Student: The target is the bacterial NADP-reducing hydrogenase subunit HndB.

Target sequence: MGKITIEDLKKIKEKTAGIVSQREGKATVTIRVHMGECGIAAGSRDVMTALLEARAEAHRSDIMIVAAGCVEKCRNEPMITIEEKEKATVQYGNLNPEKARQIFTGHILDGRVQENFLMSGD

Starting minibinder: GVDEVEEIIKELFEFLIENLKDEGDRKMAKRVYKFTQRLMEKNENDEDKFIAVLEGVLEFAEFILFENDDEEIKEEIEILYELLAEFLIDD

Predicted structure:
């Protein structure tokens, strides 16, 4: 493996960020998994893993799953935000892998909001 | 081709499993690699489904890059990420 200069690394980081942004622009659905110290302690890794597996098994390249920052609602973590084109954003909280899979199937694939898991964020 | 993509994916996950400092991250990488391998084998003759698997690998790499603060580890992931992403973006 050849040596990489600091300047080469900066270019790679810029290109990577551009690729991530381009992929978001193509998605019809974006699922943001909220990660912060609180979310990780509450199990956000397990939620992320479940969503990645569900998406891979569904073969849906129009669904994007990304990490997002803490939103200062630690009591509701693990938490996700679902953004769909031309639809209201929906937030689900107090998740675990099983709930995440149910949301993926019910909301993302079948178009039915899983009201039992909605965040009380009003 | 597909063989090149599979080799880069293998290199990415082997790097992650061997070098991530957080045991939770290493365990997650092992689980993700296991279902990725299963799905790559299952879909190697279906380009659209194989691309969906590749996109999942990129999303996992993005998660590790977001979470991890070790610049040396991130540099290697970004190199491998860019190599994989070129299979999706080439016109």
């Amino acid at each position: 493996m050849g040596k990489i200069t600091i300047e080469d690394l900066k270019k790679i980081k810029e290109k990577t960020a551009g690729i991530v942004s381009q992929r978001e622009g193509k998605a019809t659905v974006t699922i943001r998994v909220h990660m912060g110290e609180c979310g990780i302690a509450a199990g956000s890794r397990d939620v992320m893993t479940a969503l990645l597996e569900a998406r891979a098994e569904a073969h849906r390249s129009d669904i994007m799953i990304v990490a997002a920052g803490c939103v200062e609602k630690c009591r509701n973590e693990p938490m996700i935000t679902i953004e769909e084109k031309e639809k209201a954003t929906v937030q689900y909280g107090n998740l675990n892998p099983e709930k995440a899979r149910q949301i993926f199937t019910g909301h993302i694939l079948d178009g039915r909001v899983q009201e039992n898991f909605l965040m009380s964020g009003d | 081709g597909v063989d090149e993509v599979e080799e880069i994916i293998k290199e990415l996950f082997e790097f992650l499993i061997e070098n991530l400092k957080d045991e939770g991250d290493r365990k997650m990488a092992k689980r993700v690699y296991k279902f990725t391998q299963r799905l790559m084998e299952k879909n190697e003759n279906d380009e659209d489904k194989f691309i969906a698997v590749l996109e999942g690998v990129l999303e996992f790499a993005e998660f590790i890059l977001f979470e991890n603060d070790d610049e040396e580890i991130k540099e290697e992931i970004e190199i491998l990420y860019e190599l994989l992403a070129e299979f999706l973006i080439d016109d």

All structures and binding outcomes here are predictions from modeled complexes, not measurements.

What does Glu82Ile do to the binder in the first trial?

Tutor: It is predicted to stabilize the complex, and this design becomes the template. Glu82, in the binder's fourth helix, forms a salt bridge with target Lys15. Isoleucine gives that up but packs against both Lys15 and target Ile12, suggesting that this patch rewards nonpolar contact more than charge pairing.

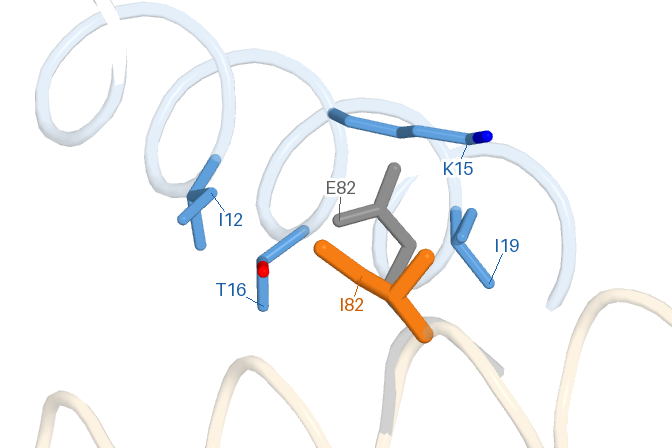
Glu82Ile near target Ile12, Lys15, Thr16 and Ile19, with the old side chain gray, the new one orange and target residues blue. Dashes in these pictures mark polar contacts in a single prediction; the discussion ignores those that don't recur across predictions.

Student: What about Glu62Leu, in the third helix?

Tutor: It is predicted to destabilize the complex greatly, so the template stays. Glu62 rests against target Val20 and pairs with target Arg23. Leucine cannot make that salt bridge, but the variant has no reliable modeled pose, so the cause is uncertain.

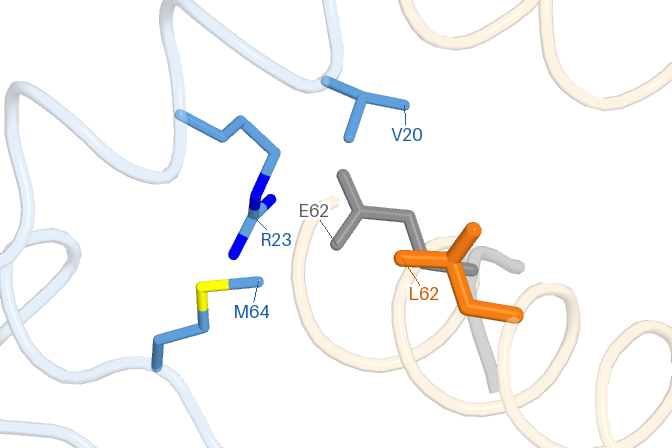
Glu62Leu beside target Val20, Arg23 and Met64.

Student: And Glu55Asp, in the same helix?

Tutor: Predicted stability is about the same, and the change is not kept. Aspartate retains a backbone hydrogen bond with target Arg23 and adds salt bridges to target Arg23 and Arg55. Binder Glu59 loses its own bridge to Arg23, however, so the gains and losses may cancel.

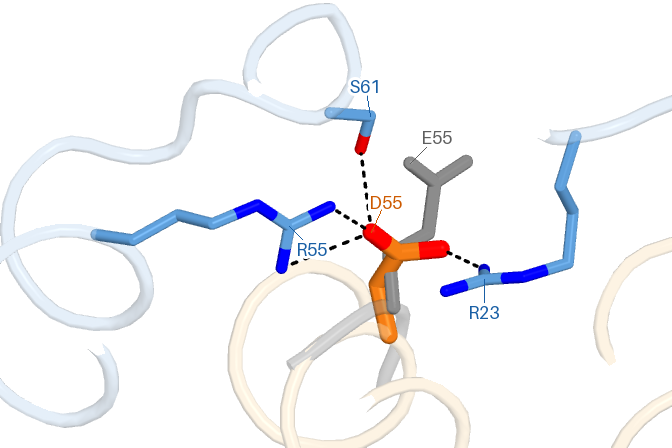
Glu55Asp with target Arg23, Arg55 and Ser61.

Student: How does Arg31Ser, in the second helix, fare?

Tutor: It makes little predicted difference, so we keep the template. Arg31 pairs with target Asp46, whereas serine only grazes target Thr49. That salt bridge appears dispensable.

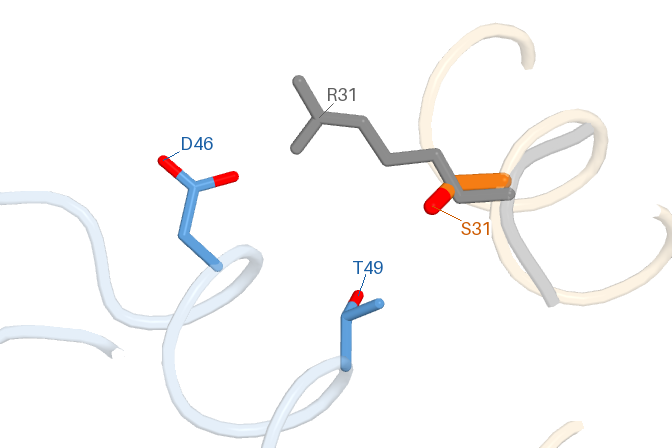
Arg31Ser near target Asp46 and Thr49.

Student: Suppose Asp22Trp, Phe35Ser and Leu39Trp come together.

Tutor: They are predicted to destabilize the complex severely and are dropped. Binder loop residue 22 loses its salt bridge to target Arg45. In the second helix, serine gives up Phe35's packing against target Leu52 and Glu53, while Trp39 touches target Ala56 and Glu57 as leucine does. Either loss could matter, but this trial cannot separate the changes.

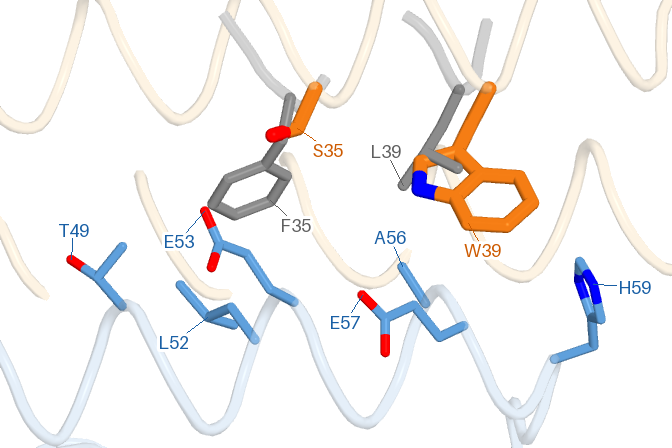
Leu39Trp and Phe35Ser facing target Leu52, Glu53, Ala56 and Glu57.

Student: What happens with Val2Met, Glu55Asp and Glu59Asp?

Tutor: The combination is predicted to stabilize the complex, and all three enter the template. Binder residue 2 makes no lasting target contact either way. Asp55 gains a salt bridge to target Arg23 and hydrogen bonds to target Arg55 and Ser61. Asp59 keeps glutamate's bridges to both arginines and hydrogen-bonds to the backbone of target Ile65. Short acidic side chains may fit this basic patch well, though Glu55Asp alone is neutral and no single change can take the credit.

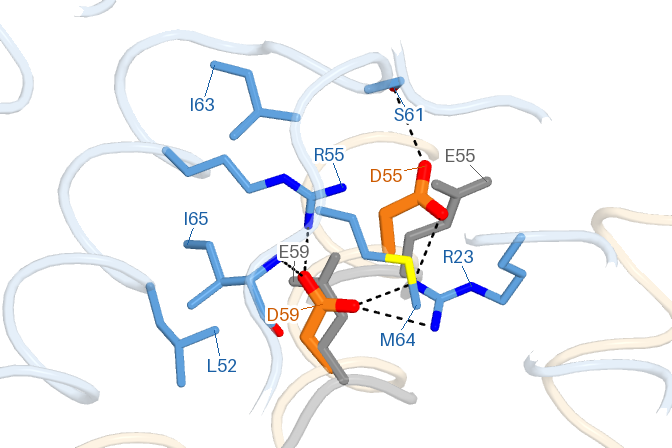
Glu59Asp and Glu55Asp among target Arg23, Arg55, Ser61 and Ile65.

Student: What does Met28Arg do in the second helix?

Tutor: The prediction is that it destabilizes the complex, so it is left out. Met28 lies against target Arg45 and Met48. Arginine finds a salt bridge with target Asp46, but loses the Met48 contact and puts a positive charge beside Arg45, which probably outweighs the gain.

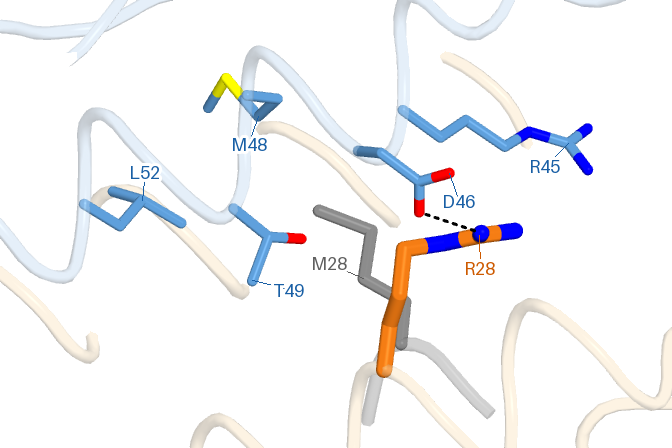
Met28Arg near target Arg45, Asp46 and Met48.

Student: And Gly56Asn, in the third helix?

Tutor: This one is predicted to stabilize the complex and joins the template. Both residues merely brush target Leu52 and Arg55. Nearby, binder Phe35 shifts from target Leu52 to Ala56, Arg31 gains a salt bridge to target Glu53, and binder Arg38 loses its bridges. The contacts give no clear explanation, although replacing flexible glycine might steady the helix.

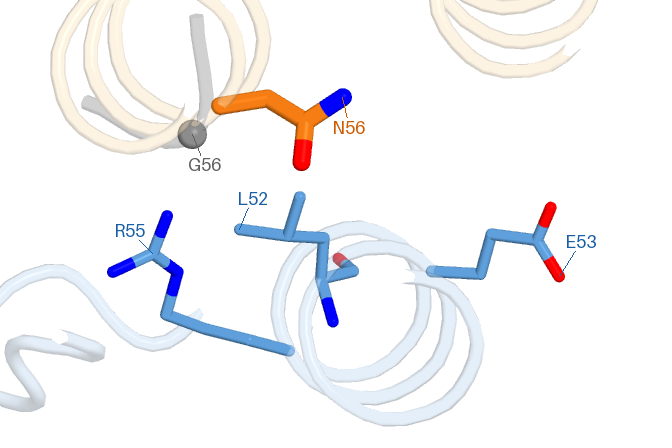
Gly56Asn beside target Leu52, Glu53 and Arg55.

Student: How do Phe35Val, Ala52Ser and Glu75Leu work together?

Tutor: They are predicted to destabilize the complex, and none is kept. Binder residues 35 and 52 both lose their packing against target Ala56. In the fourth helix, Leu75 keeps glutamate's contact with target Leu9 and adds Ile12, but any benefit seems too small to compensate.

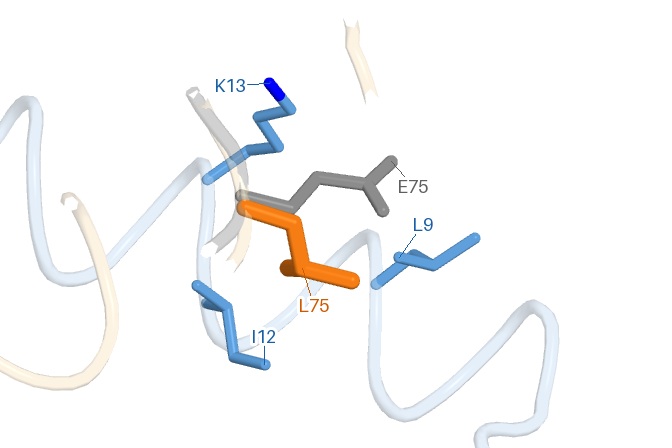
Glu75Leu near target Leu9, Ile12 and Lys13.

Student: What about Gly24Gln, Val53Leu and Glu62Leu?

Tutor: The complex is predicted to be about as stable as before, so the template stands. Binder Gln24 now lies against target Arg45, and binder Leu53 reaches target Ala56. Leu62 keeps the contact with target Val20 but loses the bridge to Arg23. Unlike in the second trial, leucine is tolerated here.

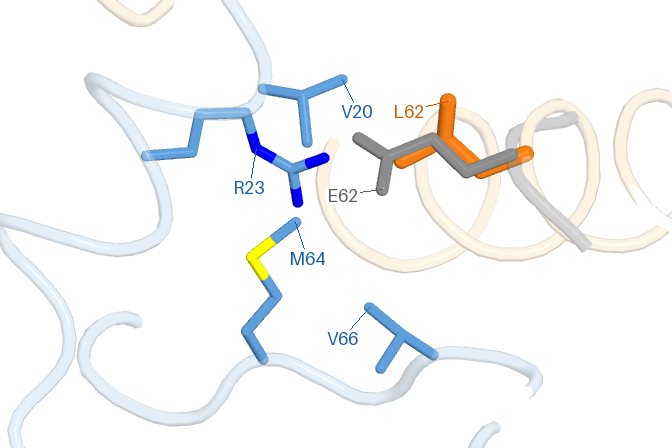
Glu62Leu with target Val20, Arg23, Met64 and Val66.

Student: What comes of Leu39Glu?

Tutor: It is predicted to destabilize the complex and is discarded. Leucine sits against target Ala56, while glutamate hardly reaches Ala56 or target His59. A charged group is probably a poor partner for alanine's methyl group.

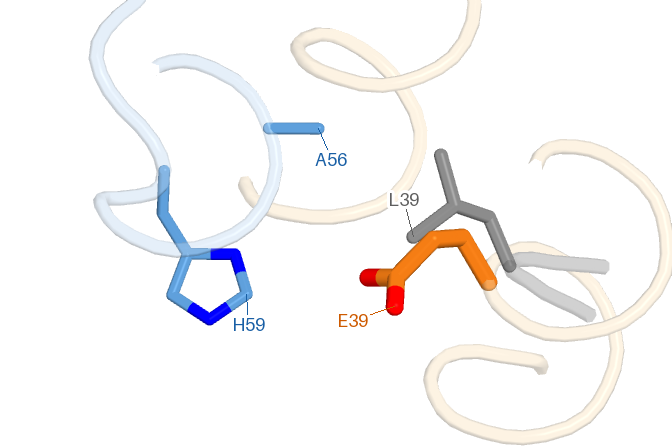
Leu39Glu facing target Ala56 and His59.

Student: And Ala52Ser by itself?

Tutor: Predicted stability is essentially unchanged, and the template keeps alanine. Binder Ala52, in the third helix, packs against target Ala56, whereas serine only skims Ala56 and target Arg60. This small contact seems to contribute little.

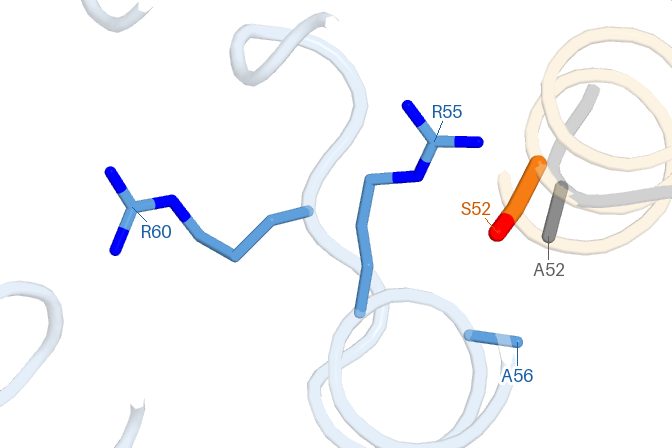
Ala52Ser near target Arg55, Ala56 and Arg60.

Student: Then what about Phe35Val alone?

Tutor: That is predicted to destabilize the complex, so phenylalanine stays. Its ring spans target Glu53 and Ala56, but valine reaches only Glu53. Valine is also nonpolar, so size probably matters, along with its weaker preference for helices. This change could account for the ninth trial's result.

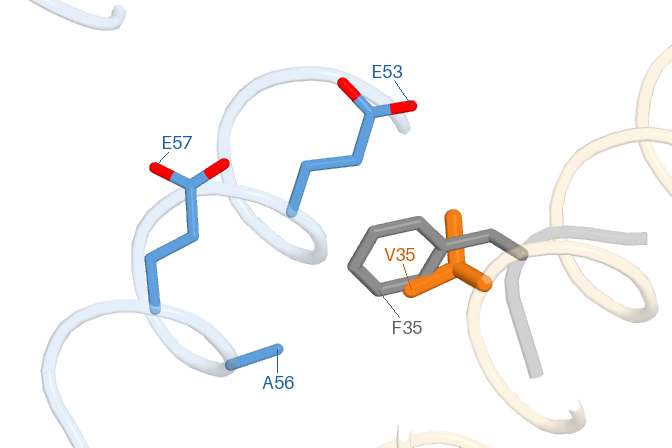
Phe35Val against target Glu53, Ala56 and Glu57.

Student: How do Leu16Met, Asp25Phe and Phe66Gln fare?

Tutor: Together they are predicted to destabilize the complex sharply, and we set them aside. Binder residue 16 has no persistent target contact either way. Phe25 lies against target Arg45 without aspartate's salt bridge, and binder Glu67 loses its bridge to Arg45 too. Phe66 covers target Ala67 and Ala68, while glutamine contacts only Ala67, adding a hydrogen bond to its backbone. Lost charge pairing and lost aromatic packing are both plausible causes.

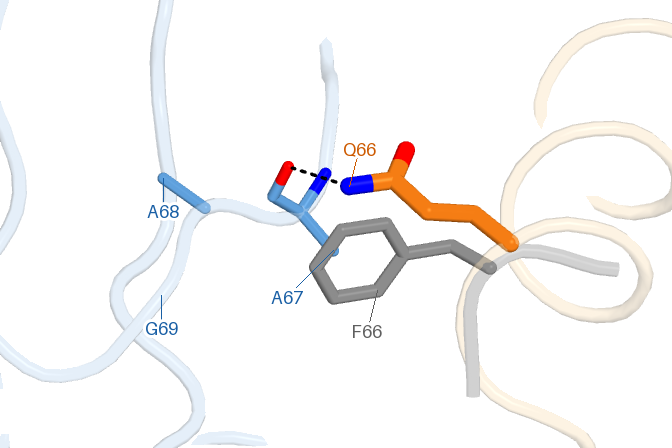
Phe66Gln beside target Ala67, Ala68 and Gly69.

Student: What about Met28Arg, Phe60Leu and Glu86Trp?

Tutor: These are predicted to destabilize the complex greatly, leaving the template as it is. No dependable pose emerges. In the template, Met28 packs against target Arg45 and Met48, Phe60 grazes target Leu52, and Glu86 pairs with target Lys15. Met28Arg is unfavorable alone, so the larger drop suggests that at least one other change adds to the cost.

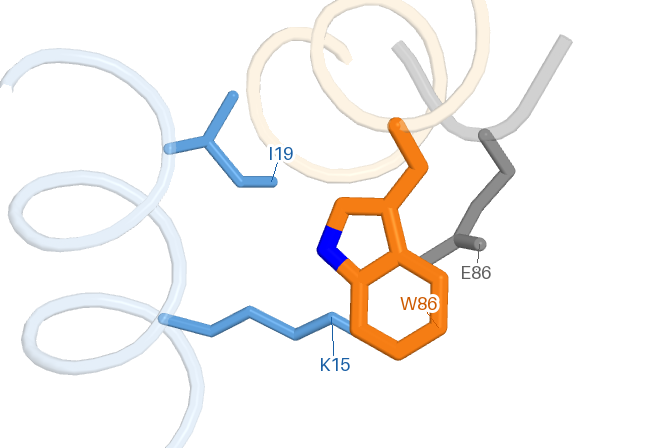
Glu86Trp near target Lys15 and Ile19, with the variant laid onto the template's pose.

Student: What does Glu62Leu do alone on the present template?

Tutor: It leaves predicted stability about level and is not adopted. Leucine again keeps the contact with target Val20 and loses the bridge to Arg23, while binder Tyr81 gains a hydrogen bond to that arginine. The bridge is therefore not always needed. The second trial's large loss may reflect the earlier template or an uncertain prediction.

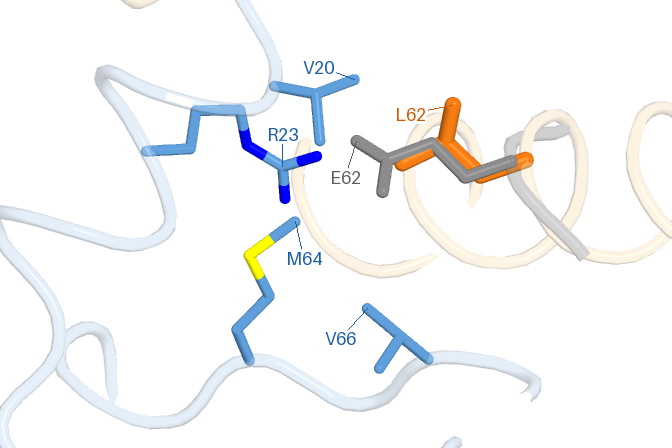
Glu62Leu near target Val20, Arg23, Met64 and Val66.

Student: And Asp59Gln, Phe60Leu and Glu62Pro?

Tutor: They are predicted to destabilize the complex heavily and are not carried forward. There is no trustworthy pose to inspect. The changes remove two acids that pair with target Arg23, one of which also pairs with target Arg55, and shrink the ring beside target Leu52. Proline may also disrupt the third helix, but the individual effects are unresolved.

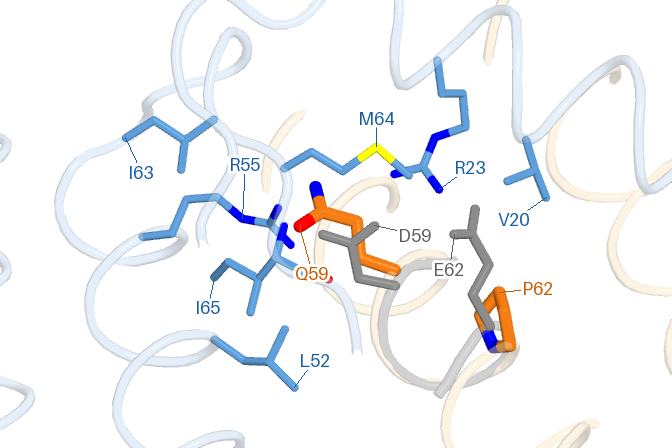
Asp59Gln and Glu62Pro near target Val20, Arg23, Arg55 and Ile65, with the variant laid onto the template's pose.

Student: Which design is best overall?

Tutor: The template from the eighth trial, carrying Val2Met, Glu55Asp, Gly56Asn, Glu59Asp and Glu82Ile. Together these are predicted to stabilize the complex greatly relative to the start, and the interface is modeled with confidence.

Its sequence is: GMDEVEEIIKELFEFLIENLKDEGDRKMAKRVYKFTQRLMEKNENDEDKFIAVLDNVLDFAEFILFENDDEEIKEEIEILYILLAEFLIDD

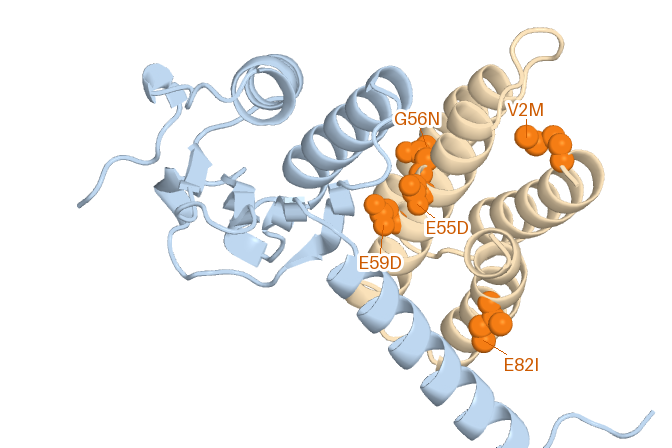
The whole final complex, with the target pale blue, the binder pale orange and side chains that differ from the start as orange spheres.

Student: What does this target want from a binder?

Tutor: The predictions favor nonpolar packing alongside well-placed acids. For packing, they favor binder Ile82 against target Ile12, Lys15 and Ile19, Met28 against target Met48, and the large Phe35 and nonpolar Leu39 over target Ala56. Binder Phe63 and Phe66 also cover target Met35, Met48, Ala67 and Ala68, though neither is tested alone.

The favored acids are binder Asp55 and Asp59 by target Arg23 and Arg55, and binder Asp22, Asp25 and Glu67 around target Arg45, with support coming from combined changes and modeled contacts. Asparagine is favored over glycine at binder position 56, while positions 31 and 52 tolerate serine and position 62 tolerates leucine only in the later designs.

The predictions argue against a positive charge at binder position 28, a small side chain at 35, an acid at 39 and, less certainly, proline within the third helix.